# Side-chain substitutions in a nanobody designed against a bacterial ACT domain-containing protein

Target, a bacterial ACT domain-containing protein: MPKTTQLTLTLESKPGVLAKISQALAGAGVNITAICAAETAGRGKIRMVVSDPARAKEALTAAKLRCGEEPALMVTLEDRPGALARVAEKLAAAKINIKCAYATTGGMGGSTTVVLSVSNVDKAASVLGV

Starting nanobody (both chains are numbered sequentially): QVQLQESGGGLVQPGGSLRLSCAASGDVSRILAVGWYRQAPGHQRELVAVKTNGLPAEYTESVKGRFTISRDNARKMVYLQMNSLKPEDTAVYYCNAEIFVARGNVIVLKNYWGQGTQVTVSS

Co-folded model of the target and the binder:
Amino acid sequence: MPKTTQLTLTLESKPGVLAKISQALAGAGVNITAICAAETAGRGKIRMVVSDPARAKEALTAAKLRCGEEPALMVTLEDRPGALARVAEKLAAAKINIKCAYATTGGMGGSTTVVLSVSNVDKAASVLGV
Amino acid sequence: QVQLQESGGGLVQPGGSLRLSCAASGDVSRILAVGWYRQAPGHQRELVAVKTNGLPAEYTESVKGRFTISRDNARKMVYLQMNSLKPEDTAVYYCNAEIFVARGNVIVLKNYWGQGTQVTVSS
């Protein structure tokens, strides 16, 4: 079953946090493929897909940044708006919450790739027929 | 690879009916959704109807109550029943199937299209 490793960090929301994360990853030669940074009640939640999750975790640990992992779905859409709506509606009908959806640029030539952080990745993949 | 072939188009008077058929062949086991789109000369292709597995059918506003999409999985067929046809419905109608496939750790939503069937509504 196709799943993508998503790294997660929960941090106090303050200036410079993303710069610190980016610098740690750059120092380890790890590219950020996609990232979403969101804030709720003064706490930051960062979700990202990177070129080398294991090396990324090592670099973040060395920088004293606590990092988790969770599986996510990476879905490439050839036609944009209608396709995502159908995917989202299908997941909603199965009572699968989309916690975060974020896109990456420069993907597979003329298409858009979306990372879906969902409450149950295995069920989501099954519902989509993968 | 999926192949789609439409049939059932033709010339019909306003108020008339047509039933479009779409035969699907190849690996159709992972179809997420089937749909009908239409394109009039000089216009963009527009959605007419879509049926996502496990969800109610959805229709563009101008055809609600007049058109019905249905699917027969055993026969690998998709249908569009078109009633109360109007001159504005004149277009080439295309069958579409959306299928998720895996490419490594990434899921790709592939779209497959038929070649289209002409529907002409004129007095």

All structures and binding outcomes described here are computational predictions, not measurements.

## Round 1

Leu55Ser + Asn105Leu + Ile107Leu ranks worse than the starting design, which remains the reference. Originally, Leu55 in CDR2 packs against target Glu89 and Lys90. In CDR3, the Asn105 backbone hydrogen-bonds to target Thr4, while Ile107 contacts target Pro2, Leu73, Val75 and Val130. The variant has no reliable pose, so the responsible substitution cannot be identified.

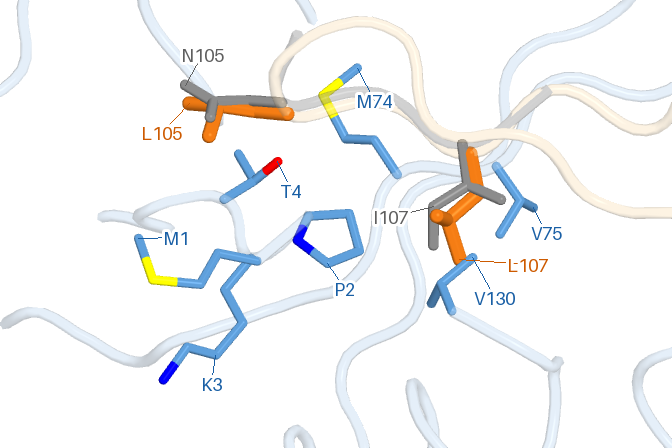
Ile107Leu and Asn105Leu near target Pro2, Thr4, Val75 and Val130, with old side chains gray, new ones orange and target residues blue. Throughout, dashed lines are the polar contacts of just the one model drawn; the discussion ignores those that don't recur across predictions.

## Round 2

Glu58Arg + Ile107Leu is expected to enhance affinity and becomes the reference. Glu58 in CDR2 places a negative charge beside target Glu89, whereas arginine forms a salt bridge with it. Leu107 loses contact with target Leu73 but keeps the backbone hydrogen bonds to target Met74 and Thr76. Turning repulsion into attraction is the likelier benefit, although neither substitution is isolated.

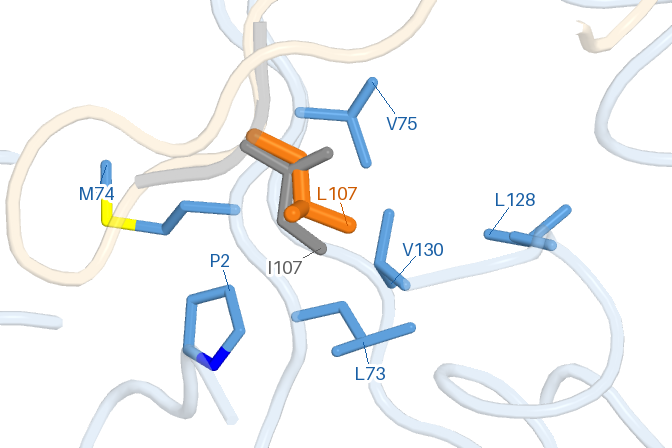
Ile107Leu among target Pro2, Leu73, Val75 and Val130.

## Round 3

Leu32Arg + Asn105Ile gives a much poorer predicted binder, with no dependable pose. Leu32 in CDR1 packs against target Lys90, so arginine may bring like charges together. Isoleucine also replaces the polar side chain at position 105, beside target Thr4, with a branched, nonpolar one.

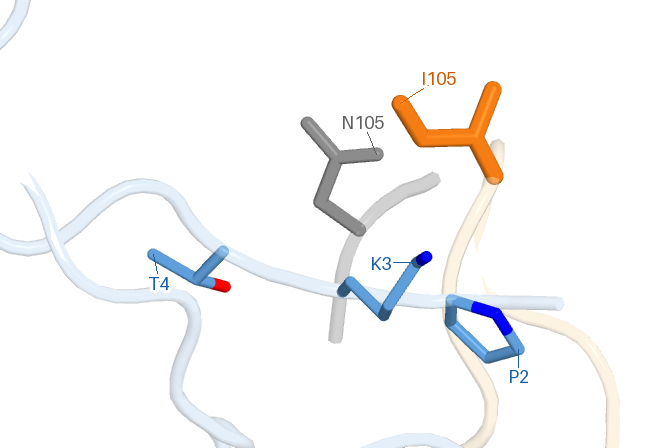
Asn105Ile, overlaid on the reference pose, beside target Pro2, Lys3 and Thr4.

## Round 4

Arg30Gln + Glu98Asn ranks far worse. Arg30 in CDR1 only grazes target Gly129 and Val130, but Glu98 in CDR3 forms salt bridges with target Arg80 and Arg86. The variant cannot be placed with confidence, plausibly because a shorter, neutral asparagine cannot balance these positive charges.

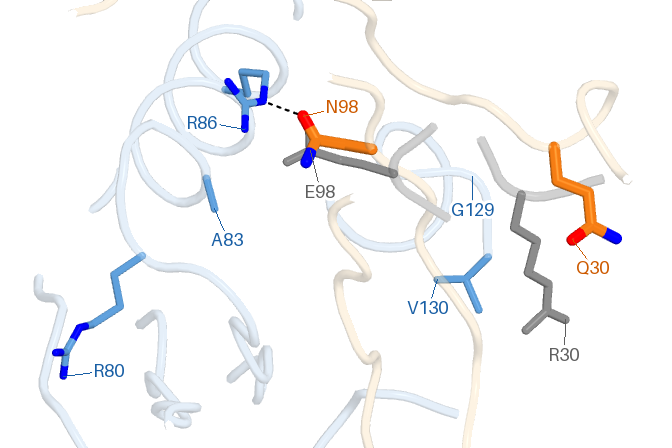
Glu98Asn and Arg30Gln with target Arg80, Arg86, Gly129 and Val130.

## Round 5

Arg30Asp + Arg58Tyr + Asn111Glu is expected to reduce affinity sharply. Besides reversing the charge at position 30, it removes the arginine that pairs with target Glu89. Asn111 in CDR3 hydrogen-bonds to target Glu78 and Arg80, and a glutamate there could be repelled by the former even while attracting the latter. No credible pose emerges to distinguish these effects.

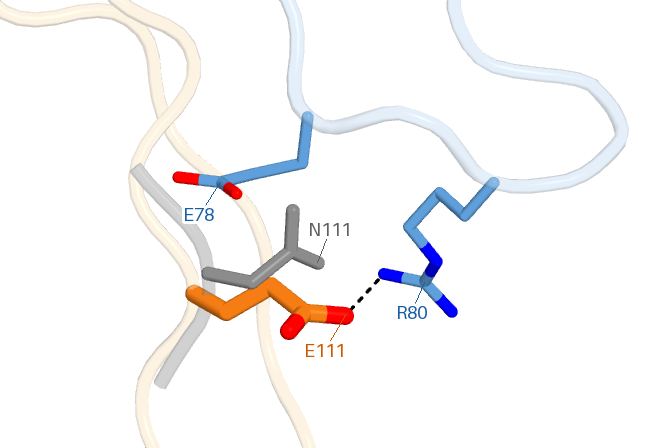
Asn111Glu beside target Glu78 and Arg80.

## Round 6

With Ala33Asn + Asn105Asp + Asn111Tyr, the design ranks far worse and its placement becomes uncertain. Ala33 in CDR1 lies at the edge of contact with target Arg86 and may have little room to grow. Aspartate adds charge near target Thr4, while a bulky tyrosine may fail to reproduce the hydrogen bonds from Asn111 to target Glu78 and Arg80.

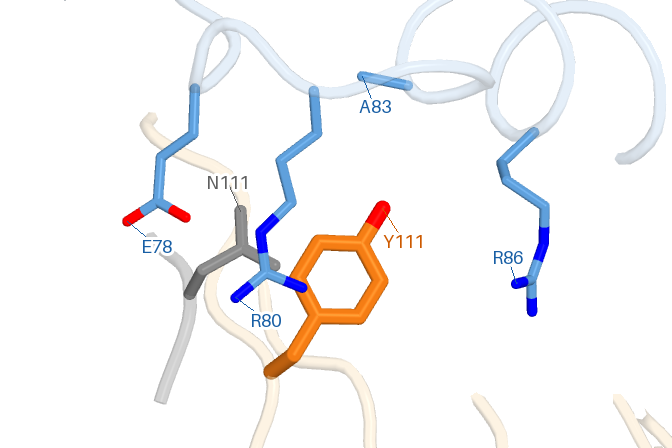
Asn111Tyr with target Glu78, Arg80, Ala83 and Arg86.

## Round 7

Arg30Met + Leu55Ile yields a markedly poorer predicted binder without a reliable pose. Arg30 makes little contact, and Leu55 rests against target Glu89. Isoleucine branches closer to the backbone and might fit differently, but the contacts do not explain so large a loss.

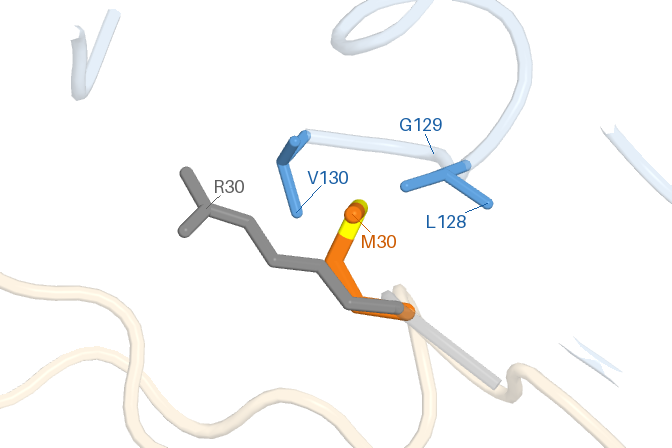
Arg30Met, overlaid on the reference pose, near target Leu128, Gly129 and Val130.

## Round 8

Ala33Asp + Asn53Asp + Ala102Ser is expected to reduce affinity greatly, and no convincing complex forms. In the reference, Ala33 brushes target Arg86, Ala102 in CDR3 brushes target Pro2, and Asn53 in CDR2 makes a backbone hydrogen bond to target Lys90. Aspartates might seem suited to these basic neighbours, but poorly oriented charges can lose hydration without gaining a salt bridge.

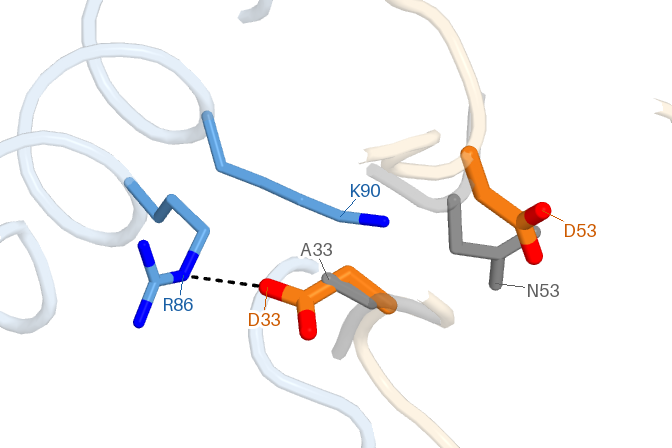
Asn53Asp and Ala33Asp near target Arg86 and Lys90.

## Round 9

Leu32Ile + Asn53Ser also ranks far worse, leaving the pose unresolved. Both original residues engage target Lys90, Leu32 through packing and Asn53 through its backbone. Altered branching or a shifted loop could disturb this arrangement, though the contacts offer no clear cause.

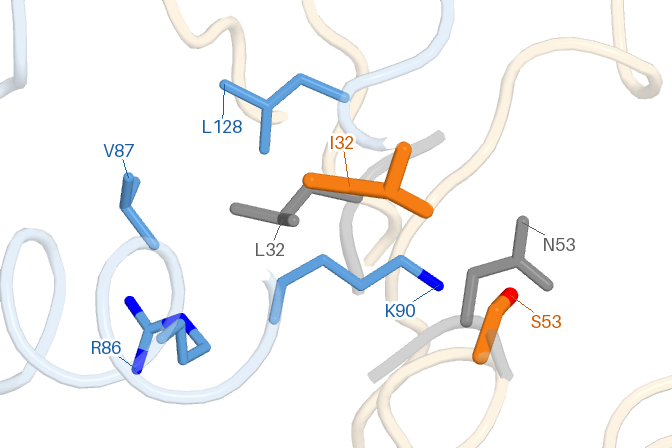
Leu32Ile and Asn53Ser with target Arg86, Val87, Lys90 and Leu128.

## Round 10

Thr52Asp + Asn96His produces a far poorer predicted binder that cannot be confidently positioned. Thr52 in CDR2 makes only marginal contact with target Arg86 and Lys90, and Asn96 in CDR3 hydrogen-bonds to target Arg80. Histidine may disrupt that bond, and aspartate may sit unfavorably against the hydrocarbon stems of the basic side chains.

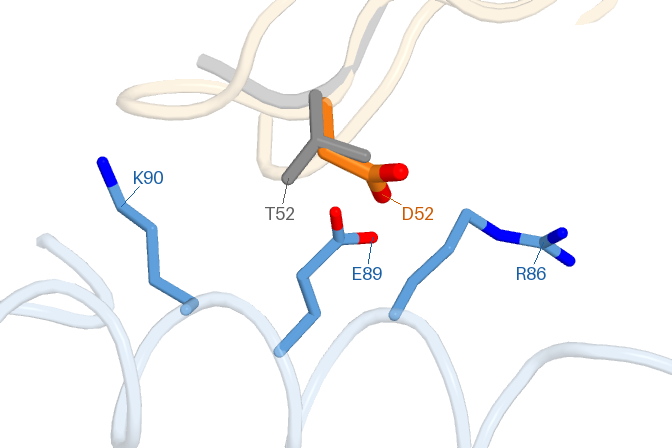
Thr52Asp, overlaid on the reference pose, near target Arg86, Glu89 and Lys90.

## Round 11

Arg30Ser + Leu107Ala ranks better and is carried forward. Ser30 hydrogen-bonds to the backbone of target Gly129, which Arg30 only skims in the preceding reference. Ala107 gives up target Val75 but retains its other packing and its backbone bonds. Meanwhile, binder Val106 takes up contact with target Val75, and the Asn105 side chain bonds to target Thr4. A small adjustment of CDR3 may therefore compensate for the shorter side chain.

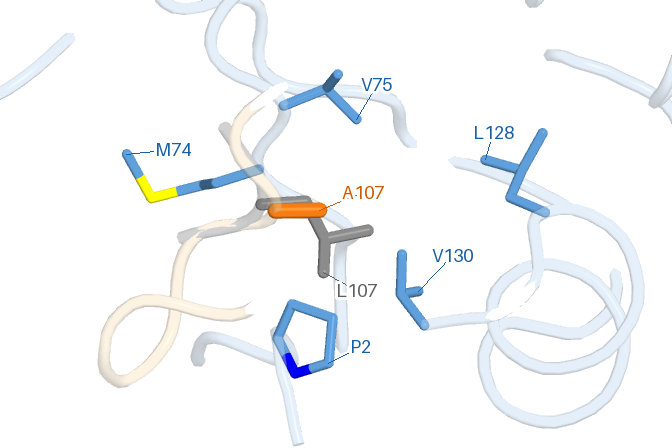
Leu107Ala among target Pro2, Met74, Val75 and Val130.

## Round 12

Ala107Ile alone is expected to reduce affinity, so alanine stays. Isoleucine reaches target Val75, and binder Leu32 gains contact with target Arg86. However, Phe100 in CDR3 loses target Val75, Glu98 loses its salt bridge to target Arg80, and Asn105 bonds to target Thr4 through its backbone instead of its side chain. In this background, the added bulk appears to come at its neighbours' expense.

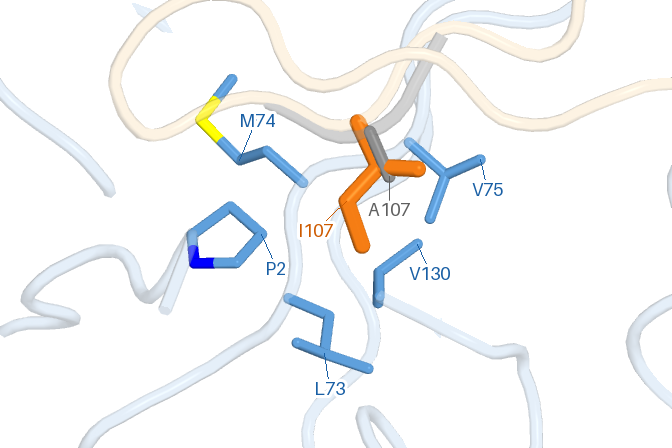
Ala107Ile among target Pro2, Leu73, Val75 and Val130.

## Round 13

Ala33Gln + Asn105Tyr ranks far below the reference, with no trustworthy pose. Both substitutions add bulk: glutamine where Ala33 lightly touches target Arg86, and tyrosine where Asn105 hydrogen-bonds to target Thr4. Crowding or loss of that bond could account for the result.

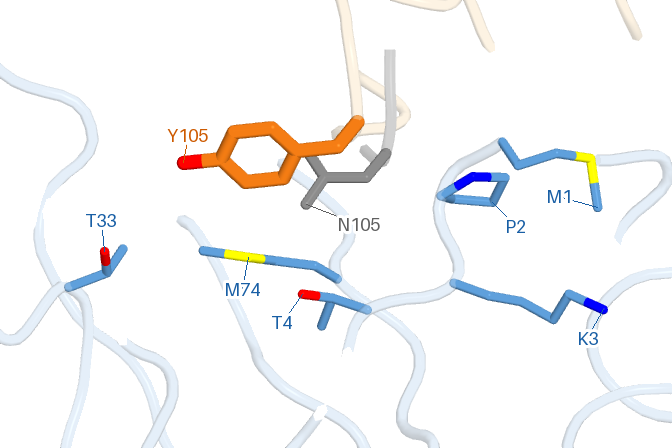
Asn105Tyr near target Pro2, Lys3, Thr4 and Met74.

## Round 14

Asn105His + Ala107Ser is a much poorer predicted binder, and its pose is again uncertain. Histidine may not preserve the bond to target Thr4. Serine puts a hydroxyl where Ala107 meets target Pro2 and Val130, nonpolar residues whose side chains offer it no hydrogen-bonding partner.

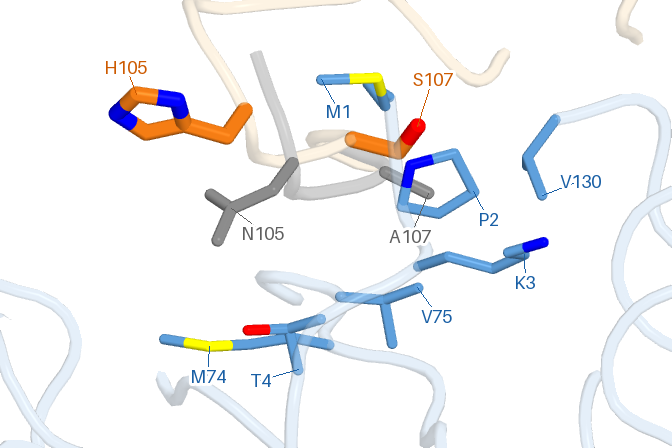
Ala107Ser and Asn105His with target Pro2, Thr4, Val75 and Val130.

## Round 15

Leu32Phe is expected to enhance affinity and provides the new reference. Leucine makes only slight contact with target Arg86, Val87 and Leu128, whereas phenylalanine packs against these and target Lys90. The ring probably fills underused space along the target helix. Binder Ala102 also settles against target Pro2. The gain comes despite the loss of the Ser30 hydrogen bond and of Glu98 packing on target Arg86, and Asn105 returns to a backbone bond with target Thr4.

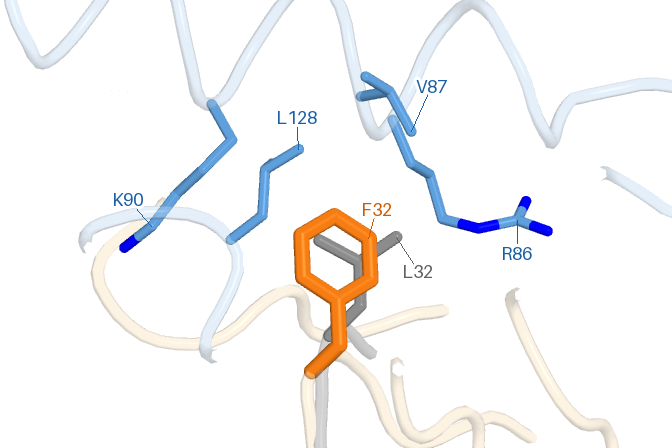
Leu32Phe among target Arg86, Val87, Lys90 and Leu128.

## Round 16

Thr52Ile + Ala107Ile + Leu109Glu ranks better, and all three are retained. Where threonine scarcely reaches target Arg86, Ile52 packs against target Arg86, Glu89 and Lys90, presumably using their hydrocarbon stems. Ile107 extends its packing from target Val130 to Pro2, Leu73 and Val75.

Glu109 in CDR3 keeps leucine's backbone bond to target Thr76 and its contact with target Leu77. It adds salt bridges to target Arg80 and Arg86 and a hydrogen bond to the target Glu78 backbone. Elsewhere, Leu55 gains target Ala93, while Glu98 loses target Arg80, Phe32 loses target Val87 and Phe100 loses target Val130. Because Ala107Ile alone ranks worse in round 12, the benefit may come from its companions or the changed background.

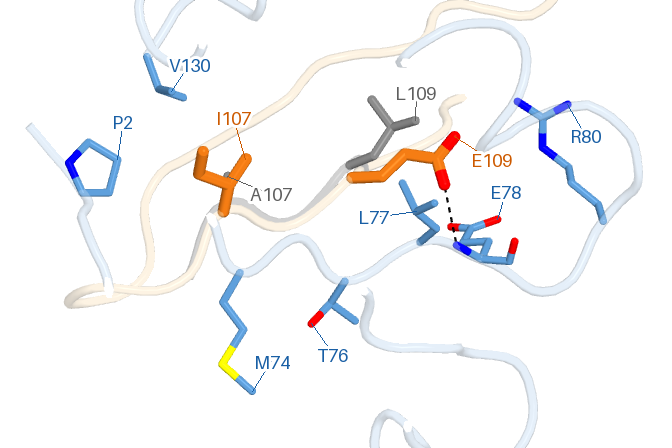
Ala107Ile and Leu109Glu with target Pro2, Thr76, Leu77, Glu78, Arg80 and Val130.

## What the predictions favor

The round 16 design is the best overall, a far better predicted binder than the start, with a confidently modelled interface. It carries Arg30Ser + Leu32Phe + Thr52Ile + Glu58Arg + Leu109Glu, with position 107 back at isoleucine.

Final nanobody: QVQLQESGGGLVQPGGSLRLSCAASGDVSSIFAVGWYRQAPGHQRELVAVKINGLPARYTESVKGRFTISRDNARKMVYLQMNSLKPEDTAVYYCNAEIFVARGNVIVEKNYWGQGTQVTVSS

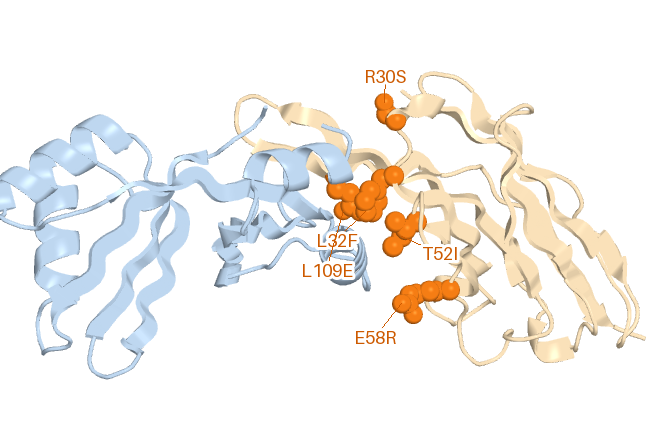
The final complex, with the target pale blue, the binder pale orange and side chains that differ from the start as orange spheres.

The predictions favor a CDR3 that pairs with the target strand at Met74 and Thr76 through the backbone of binder positions 107 and 109. Nonpolar side chains accompany this pairing: Phe100 covers target Val75, Leu77, Val87 and Leu128, while the preferred size at 107 appears to depend on context. Along the target helix, the preference is for phenylalanine at binder position 32, the only improvement isolated by a single substitution, with aliphatic residues at 52 and 55.

Charge is best placed selectively, with Arg58 facing target Glu89, and Glu98 and Glu109 facing the basic patch of target Arg80 and Arg86. Binder Asn53, Asn105 and Asn111 supply hydrogen bonds to target Lys90, Thr4 and the Glu78/Arg80 pair, respectively.

The predictions argue against replacing these asparagines, enlarging Ala33, neutralizing Glu98, or placing like charges together at binder positions 32 and 58. These cautions remain provisional, because each rests on combined substitutions.